Target: 2Fe-2S ferredoxin-type domain-containing protein from Cytophagales.

Target sequence: MFMETRNINFTLVIGQEEFMIQTSRNQYHSLMTLIADRFNLADFGLCSGMGSCGTCDVEMDGESALGCEITVNDSLANTRIVVDKQLISIY

Starting antibody Fv, numbered sequentially along each chain: VH: EVQLVESGGGLVQPKGSLKLSCAASGFTFDDSFMNWVRQAPGKGLEWVARIIKIDLTVVTYYADSVKDRFTISRDDSQSMLYLQMNNLKTEDTAMYYCVRTPGGYWGQGTSVTVSS VL: DIQMTQSPASLSASVGETVTITCRASGNANKNVAWFQQKQGKSPQLLVYNANKLQDGVPSRFSGSGSGTQYSLKINSLQPEDFGSYYCQHAVLSSSTFGGGTKLEIK

This is the structural model for those sequences.
Amino acid sequence: MFMETRNINFTLVIGQEEFMIQTSRNQYHSLMTLIADRFNLADFGLCSGMGSCGTCDVEMDGESALGCEITVNDSLANTRIVVDKQLISIY
Amino acid sequence: EVQLVESGGGLVQPKGSLKLSCAASGFTFDDSFMNWVRQAPGKGLEWVARIIKIDLTVVTYYADSVKDRFTISRDDSQSMLYLQMNNLKTEDTAMYYCVRTPGGYWGQGTSVTVSS
Amino acid sequence: DIQMTQSPASLSASVGETVTITCRASGNANKNVAWFQQKQGKSPQLLVYNANKLQDGVPSRFSGSGSGTQYSLKINSLQPEDFGSYYCQHAVLSSSTFGGGTKLEIK
């Protein structure tokens, strides 16, 4: 018997607001998919995880990264993710 | 079908208090952005407050005109949104709408009249 | 907060005409602008969000445009059901502000 379902907590910054995100290791394939599920963002995640269109760009602990290439696993825990996209959810 | 049903409006004297409720159905309430928007008789729309909950974070925002007098809150287990209104003024007289975003879903409103 | 100055306050037009309603923001609204329609005795309904994106189910005769401080809603080929009040909104996480509204009436 093994346990894969541990909660992973990390900080997600959109605009000037910080959110404490909680997820399971296997709930989402990538960080892009998680963000797109929790938030409705303009022009985010349009490239279906191919990484070439720039719609999944994030900043992970101060460094540029592609959200579609970041696996939702223990390495995401306690990181700070910044997304520079507009929220559609407020309309 | 998304439905938002406001209640709790009425006539109240200045400096009085009133608590509005909004019963929500037809969507996943826990991760929704919820708002109160008001409309004074014959006037335009004025946003009042917003509450959002994403995972472990709950954040509230208020229009300057109501800050420190109104409190927005939610009960996710009952799919309810609330607006506690204290120290009411005549300029708070309006129809109050419960609004779910995204998608711009609005309730029918509940009327608040603040008059001596 | 960014204030939205909406014009005109009222507008008379005939079915089949094209009309434009404008909002000027007191600062750069960065396309965080939406447009709503409110028919008499009803709650508002979202038409356009993020300045130029059409909400699902809204007829394509509606369109939004603009950037910076200037935003517009255009209604091509007016239909009888389009008469009512229209509002622009600037919205970010921490605040929302509505324009003063435009009442669109039958000429």

All structures and binding effects here are computed, not measured.

## Mutant 1

Heavy-chain I52→Y/T101→S/P102→A, binder against the target: a large predicted regression from the starting design. Originally, heavy-chain I52 rests on target F19 and P102 on target S89, while T101 hydrogen-bonds to the S89 backbone and contacts target I90 and Y91. The mutant cannot be placed reliably on the target, so its contacts are unknown. The starting design stays.

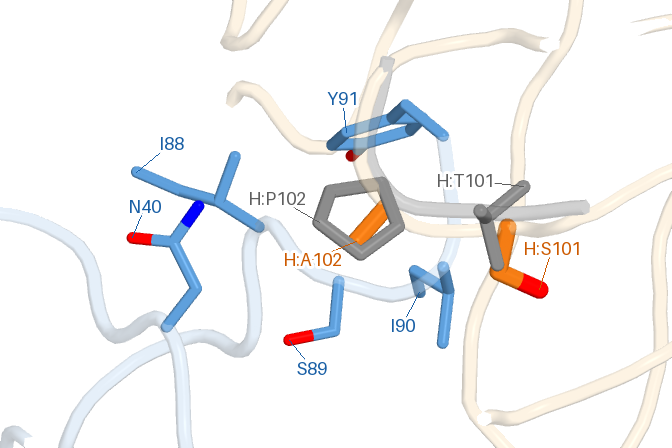
Heavy-chain T101→S/P102→A overlaid on the earlier pose near target S89, I90 and Y91, with old side chains gray, new ones orange and target residues blue. Here and below, any dashes link polar atoms that lie close in one sampled model; the discussion ignores those that don't recur across predictions.

## Mutant 2

The mutant with heavy-chain S32→N/T101→L and light-chain V92→T should, by prediction, bind more tightly than the starting design. In CDR-H3, leucine gives up threonine's hydrogen bond to target S89 and its contact with Y91, but stays against I90, which may suit a larger nonpolar neighbour. The other swapped positions make little or no contact before or after. Elsewhere, heavy-chain F33 gains target F39, light-chain L93 gains target I14, and heavy-chain V59 loses target E17. All three swaps carry forward, with no way to divide the credit.

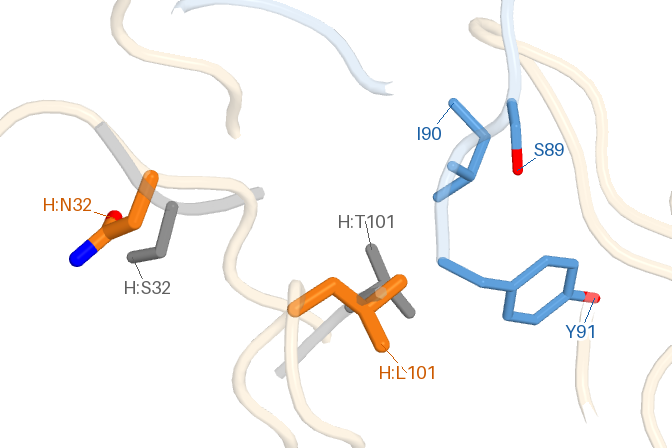
Heavy-chain T101→L/S32→N with target S89, I90 and Y91.

## Mutant 3

In this binder, heavy-chain I52→N/D55→E with light-chain N50→I sharply reduces predicted binding. In the best design so far, heavy-chain D55 in CDR-H2 forms a salt bridge with target R38 and a hydrogen bond to the Q22 backbone. Heavy-chain I52 grazes target F19, and light-chain N50 hydrogen-bonds to target S89. No dependable pose emerges. Isoleucine's side chain cannot hydrogen-bond, and glutamate may be too long despite keeping the charge.

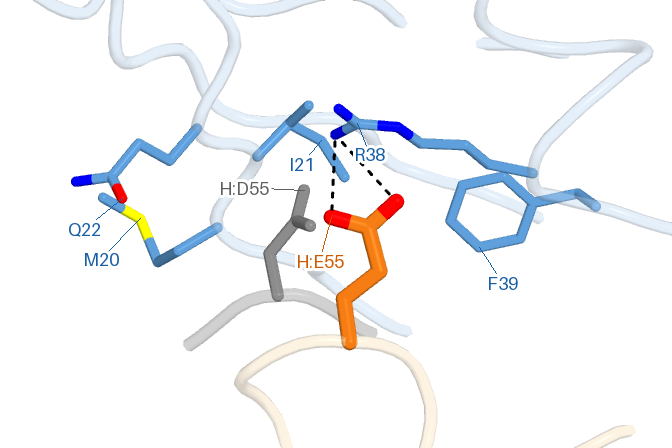
Heavy-chain D55→E beside target I21, Q22 and R38.

## Mutant 4

Heavy-chain L101→V with light-chain N30→S/N50→Q is a predicted loss for binding against the best design so far. The valine keeps target I90 and adds Y91. However, light-chain S30 loses asparagine's packing and hydrogen bond at target Q86, and light-chain Q50 lies against target A42 instead of bonding to S89. The lost polar contacts may outweigh the added packing.

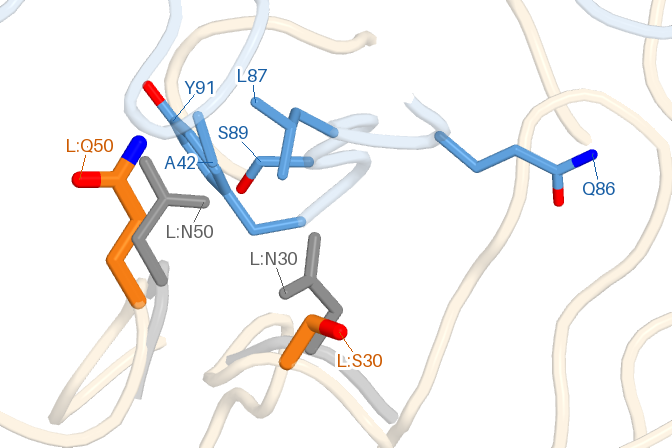
Light-chain N50→Q/N30→S with target A42, Q86 and S89.

## Mutant 5

Applied to the best design so far, heavy-chain L56→D with light-chain Y49→F/L93→Q is predicted to be highly detrimental to binding. Beforehand, heavy-chain L56 brushes target M20 and Q22, light-chain Y49 meets target Y91, and light-chain L93 sits among target I14, F19 and F39. A polar glutamine plausibly fits that hydrophobic patch poorly, but the mutant's placement is too uncertain to check.

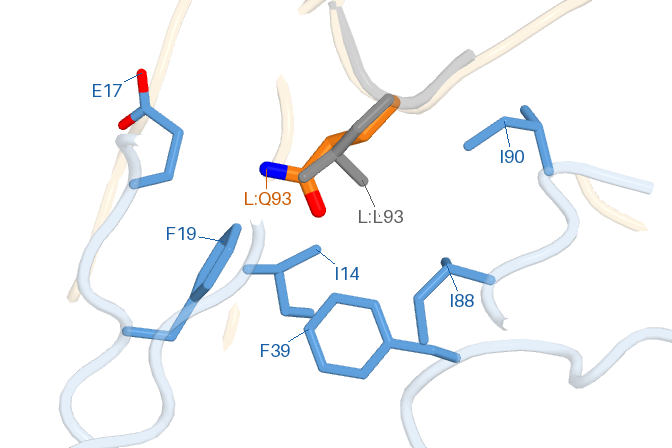
Light-chain L93→Q overlaid on the earlier pose near target I14, F19 and F39.

## Mutant 6

Heavy-chain I52→L/T57→M with light-chain N30→Q, compared with the best design so far, is predicted to reduce affinity greatly. Heavy-chain I52 and T57 both border target F19, with T57 also hydrogen-bonding to the target M20 backbone. Light-chain N30 bonds to the target Q86 backbone. The new contacts are unresolved, though methionine lacks threonine's hydroxyl and glutamine may overshoot its partner.

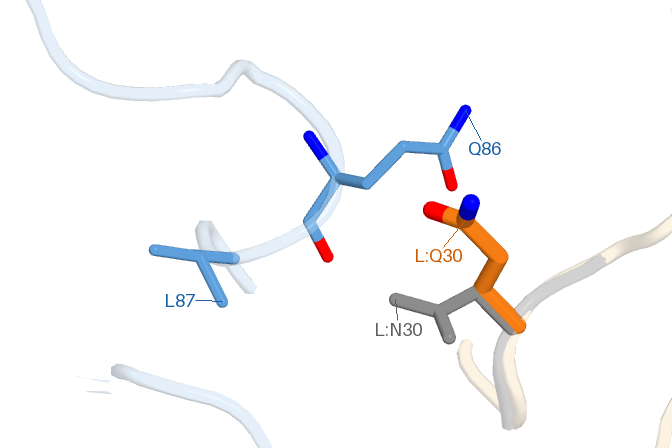
Light-chain N30→Q superimposed on the earlier pose beside target Q86 and L87.

## Mutant 7

Heavy-chain I54→P/L101→K with light-chain A91→Y: a steep predicted regression from the best design so far. The old side chains are all nonpolar, with heavy-chain I54 against target F19, R38 and F39, heavy-chain L101 against target I90, and light-chain A91 against target I90 and Y91. The mutant finds no convincing pose. A proline-constrained loop, a charge beside I90 or crowding by tyrosine could each contribute.

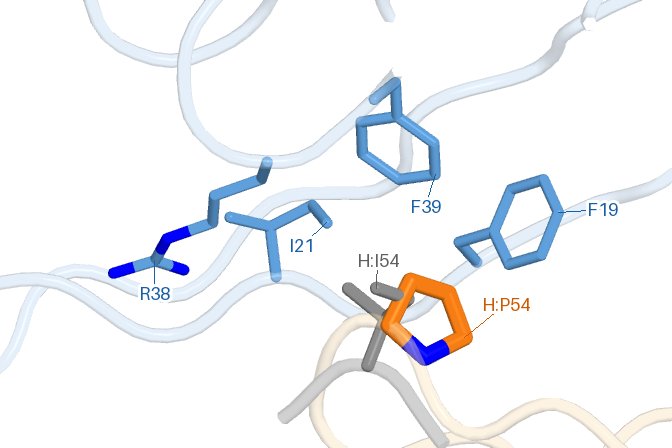
Heavy-chain I54→P with target F19, R38 and F39.

## Mutant 8

The mutant with heavy-chain T57→W and light-chain N32→W is expected to bind far less tightly than the best design so far. Heavy-chain T57 loses the hydroxyl suited to bonding with the target M20 backbone. Light-chain N32, in CDR-L1, skims target A42, Q86, I88, S89 and Y91, so tryptophan may lack room there. Without a reliable pose, both explanations remain tentative.

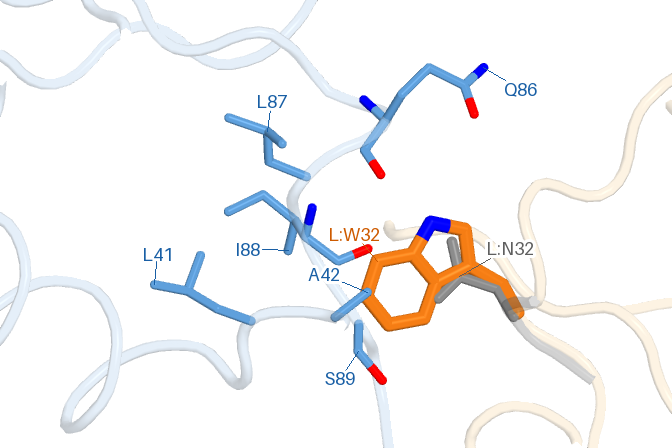
Light-chain N32→W overlaid on the earlier pose near target A42, Q86, I88 and S89.

## Mutant 9

In this binder, heavy-chain D31→G with light-chain K31→R/T92→K leaves predicted binding about the same. Heavy-chain position 31 trades a faint contact with target R38 for one with N40. Light-chain position 31 loses its slight touch on target D43, and position 92 still just reaches target I90. These marginal contacts seem to matter little. The swaps are not kept.

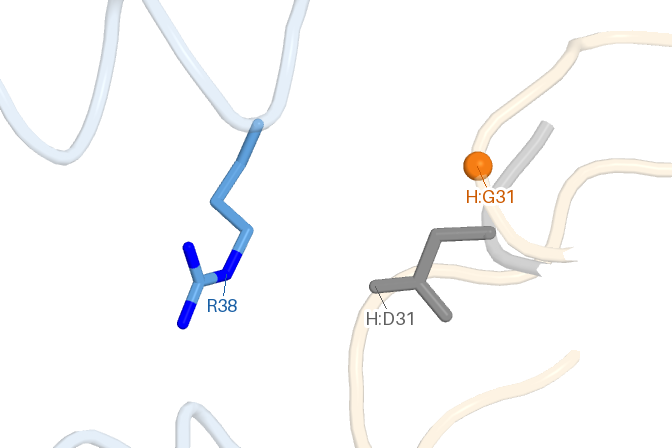
Heavy-chain D31→G beside target R38.

## Mutant 10

Heavy-chain D55→N/L56→I with light-chain A34→G is a large predicted loss for binding against the best design so far. Asparagine resembles heavy-chain D55 in shape but cannot form its salt bridge with target R38. Glycine removes the methyl group lying against target Y91, and isoleucine reshapes a side chain that grazes target M20 and Q22. No trustworthy pose shows which change matters.

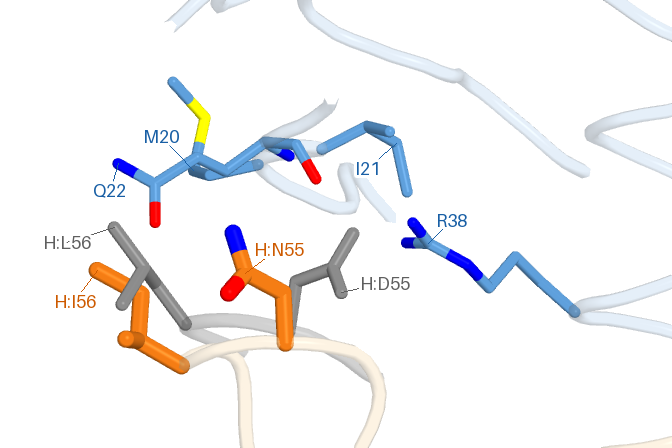
Heavy-chain D55→N/L56→I placed on the earlier pose near target M20, Q22 and R38.

## Mutant 11

Applied to the best design so far, heavy-chain D31→Y with light-chain Y49→N is predicted to benefit binding. In CDR-H1, aspartate only brushes target R38, whereas tyrosine packs against it. Aromatic rings often sit well along arginine, which may explain the gain, though neither swap is tested alone. In the light-chain framework, the smaller N49 retains contact with target Y91. Both swaps carry forward.

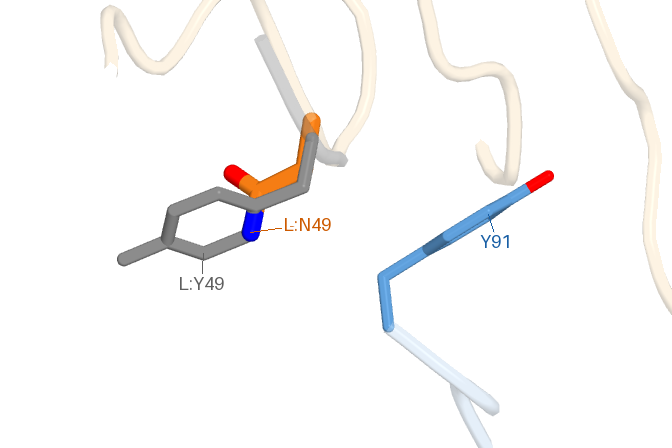
Light-chain Y49→N beside target Y91.

## Mutant 12

Heavy-chain D55→E with light-chain V33→S/N49→Q, compared with the best design so far, is predicted to cut affinity sharply. Before the swaps, light-chain N49 rests on target Y91 and V33 lightly touches it. The mutant has no credible placement. Glutamate again accompanies a large loss, suggesting that the bonds to target R38 and Q22 depend on aspartate's shorter reach, although the light-chain swaps could also be responsible.

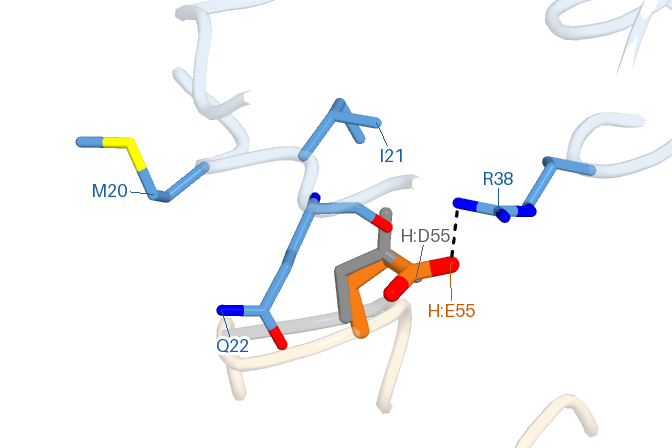
Heavy-chain D55→E with target M20, I21, Q22 and R38.

## Mutant 13

Heavy-chain D30→N/P102→R with light-chain S95→T: a predicted improvement on the best design so far. In CDR-H3, proline only skims target N40, I90 and Y91, while arginine settles against N40 and Y91, probably helped by its length. The other swapped positions have no lasting target contact before or after. Heavy-chain Y31 gains a hydrogen bond to target R38, and heavy-chain I52 closes onto target F19. Meanwhile, light-chain N30 loses its bond to target Q86, and light-chain L93 leaves target F39. All three swaps carry forward.

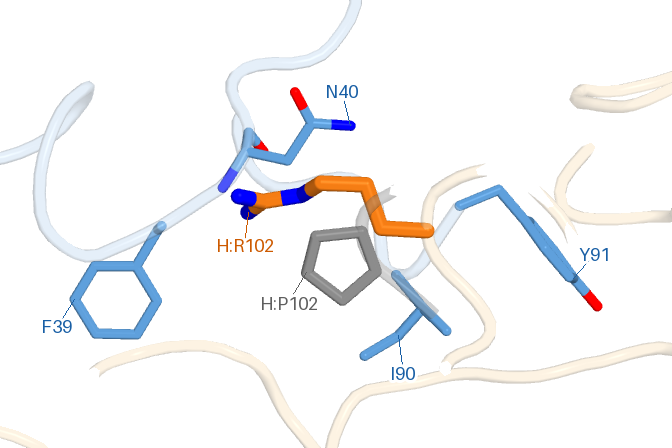
Heavy-chain P102→R with target N40, I90 and Y91.

## Mutant 14

The heavy-chain L56→F/T57→F/R102→Q mutant is expected to bind much less tightly than the best design so far. Heavy-chain L56 and T57 both hydrogen-bond to the target M20 backbone, L56 through its own backbone. Adjacent aromatic rings might disrupt that close pairing, and glutamine may not match arginine's reach to target N40 and Y91. The pose is too uncertain to confirm either idea.

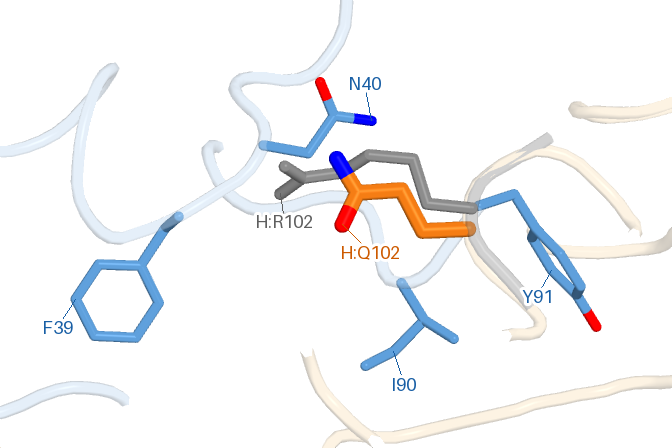
Heavy-chain R102→Q overlaid on the earlier pose near target N40 and Y91.

## Mutant 15

In this binder, heavy-chain Y31→F/D55→Y with light-chain N30→D greatly reduces predicted binding. In the best design so far, heavy-chain Y31 and D55 both engage target R38, and these swaps remove the hydroxyl and the negative charge that suit it. Light-chain N30, which lies against target Q86, becomes acidic. The new contacts cannot be assigned, but stripping R38 of its polar partners is a plausible cause.

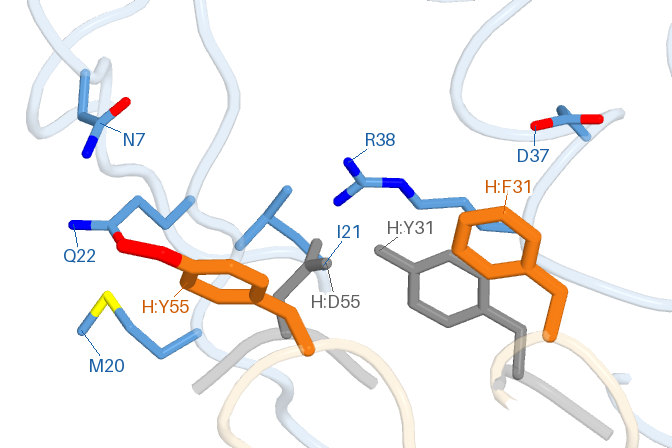
Heavy-chain D55→Y/Y31→F with target Q22, D37 and R38.

## Mutant 16

Heavy-chain F33→Y/I54→V/L56→I is a large predicted loss for binding against the best design so far. Heavy-chain Y33 keeps target F39 and I90 and adds a hydrogen bond to the F39 backbone. Heavy-chain V59 regains target E17, and light-chain N30 recovers its bond to target Q86. However, heavy-chain V54 and Y31 both lose target R38, while heavy-chain I56 loses target Q22 and the backbone pairing with M20. The contacts around R38 and M20 appear to be worth more than those gained.

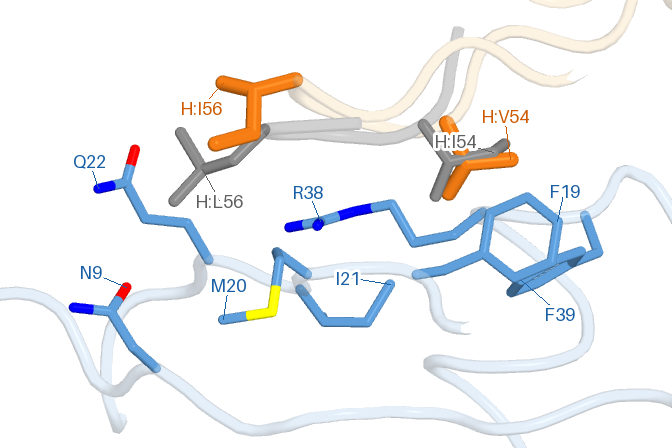
Heavy-chain I54→V/L56→I with target F19, M20, Q22 and R38.

## Mutant 17

Applied to the best design so far, heavy-chain L56→F with light-chain L93→K is predicted to be strongly detrimental to binding. Heavy-chain L56 lies along target M20 and Q22, and light-chain L93 against target I14 and I90. The mutant lacks a reliable pose. Phenylalanine may disturb the backbone pairing at M20, and lysine would bring a charge to a nonpolar surface.

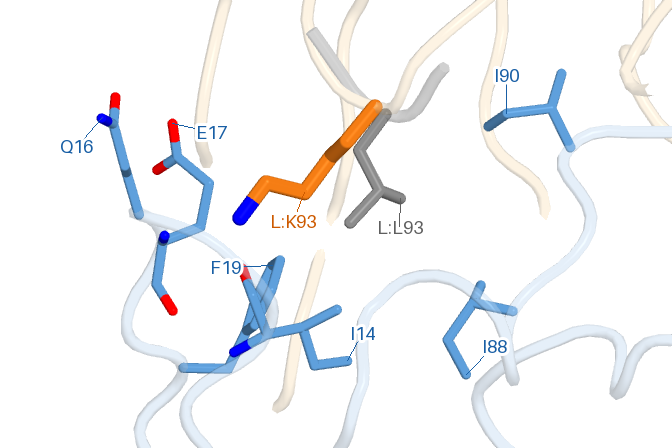
Light-chain L93→K superimposed on the earlier pose near target I14, F19 and I90.

## Final design

The best design overall is mutant 13, carrying heavy-chain D30→N/D31→Y/S32→N/T101→L/P102→R and light-chain Y49→N/V92→T/S95→T. It is predicted to bind far better than the start, with moderate confidence in the modelled interface.

Final sequence: VH: EVQLVESGGGLVQPKGSLKLSCAASGFTFNYNFMNWVRQAPGKGLEWVARIIKIDLTVVTYYADSVKDRFTISRDDSQSMLYLQMNNLKTEDTAMYYCVRLRGGYWGQGTSVTVSS VL: DIQMTQSPASLSASVGETVTITCRASGNANKNVAWFQQKQGKSPQLLVNNANKLQDGVPSRFSGSGSGTQYSLKINSLQPEDFGSYYCQHATLSTSTFGGGTKLEIK

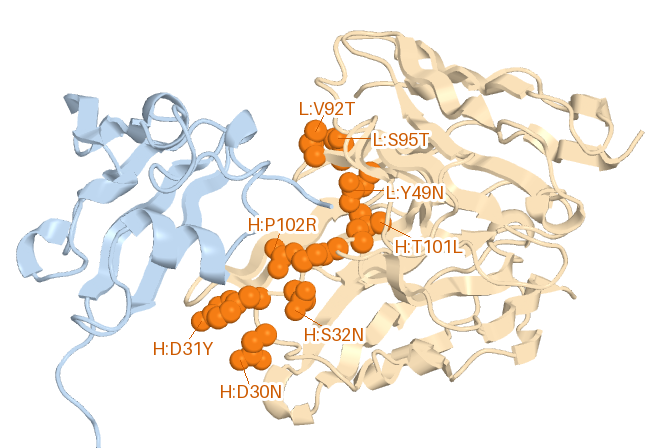
The whole final complex, with the target pale blue, the binder pale orange and side chains that differ from the start as orange spheres.

## What the predictions favor

The predictions favor keeping CDR-H2 intact along the target strand from F19 to Q22. That means nonpolar heavy-chain I52 and I54 on target F19, heavy-chain L56 and T57 bonded to the target M20 backbone, and the short, acidic heavy-chain D55 paired with target R38. Tyrosine at heavy-chain 31 adds packing and a hydrogen bond to the same arginine.

Around target I90 and Y91, they favor nonpolar heavy-chain F33 and L101, small light-chain A34 and A91, and a long heavy-chain R102 that also reaches target N40. Light-chain L93 supplies hydrophobic contact with target I14 and I90. Polar partners complete the interface: light-chain N30, N50, K53 and Q89 meet target Q86, S89, D43 and Y91 respectively, and heavy-chain Y61 bonds to target E17.

The predictions argue against polar or charged replacements for light-chain L93, and against trading away contacts with target R38 or M20 for hydrogen bonds elsewhere. Every mutant altering heavy-chain 52, 54, 55, 56 or 57 is predicted to bind far worse, even with conservative replacements. Because the swaps always come in groups, these preferences for individual positions remain inferences.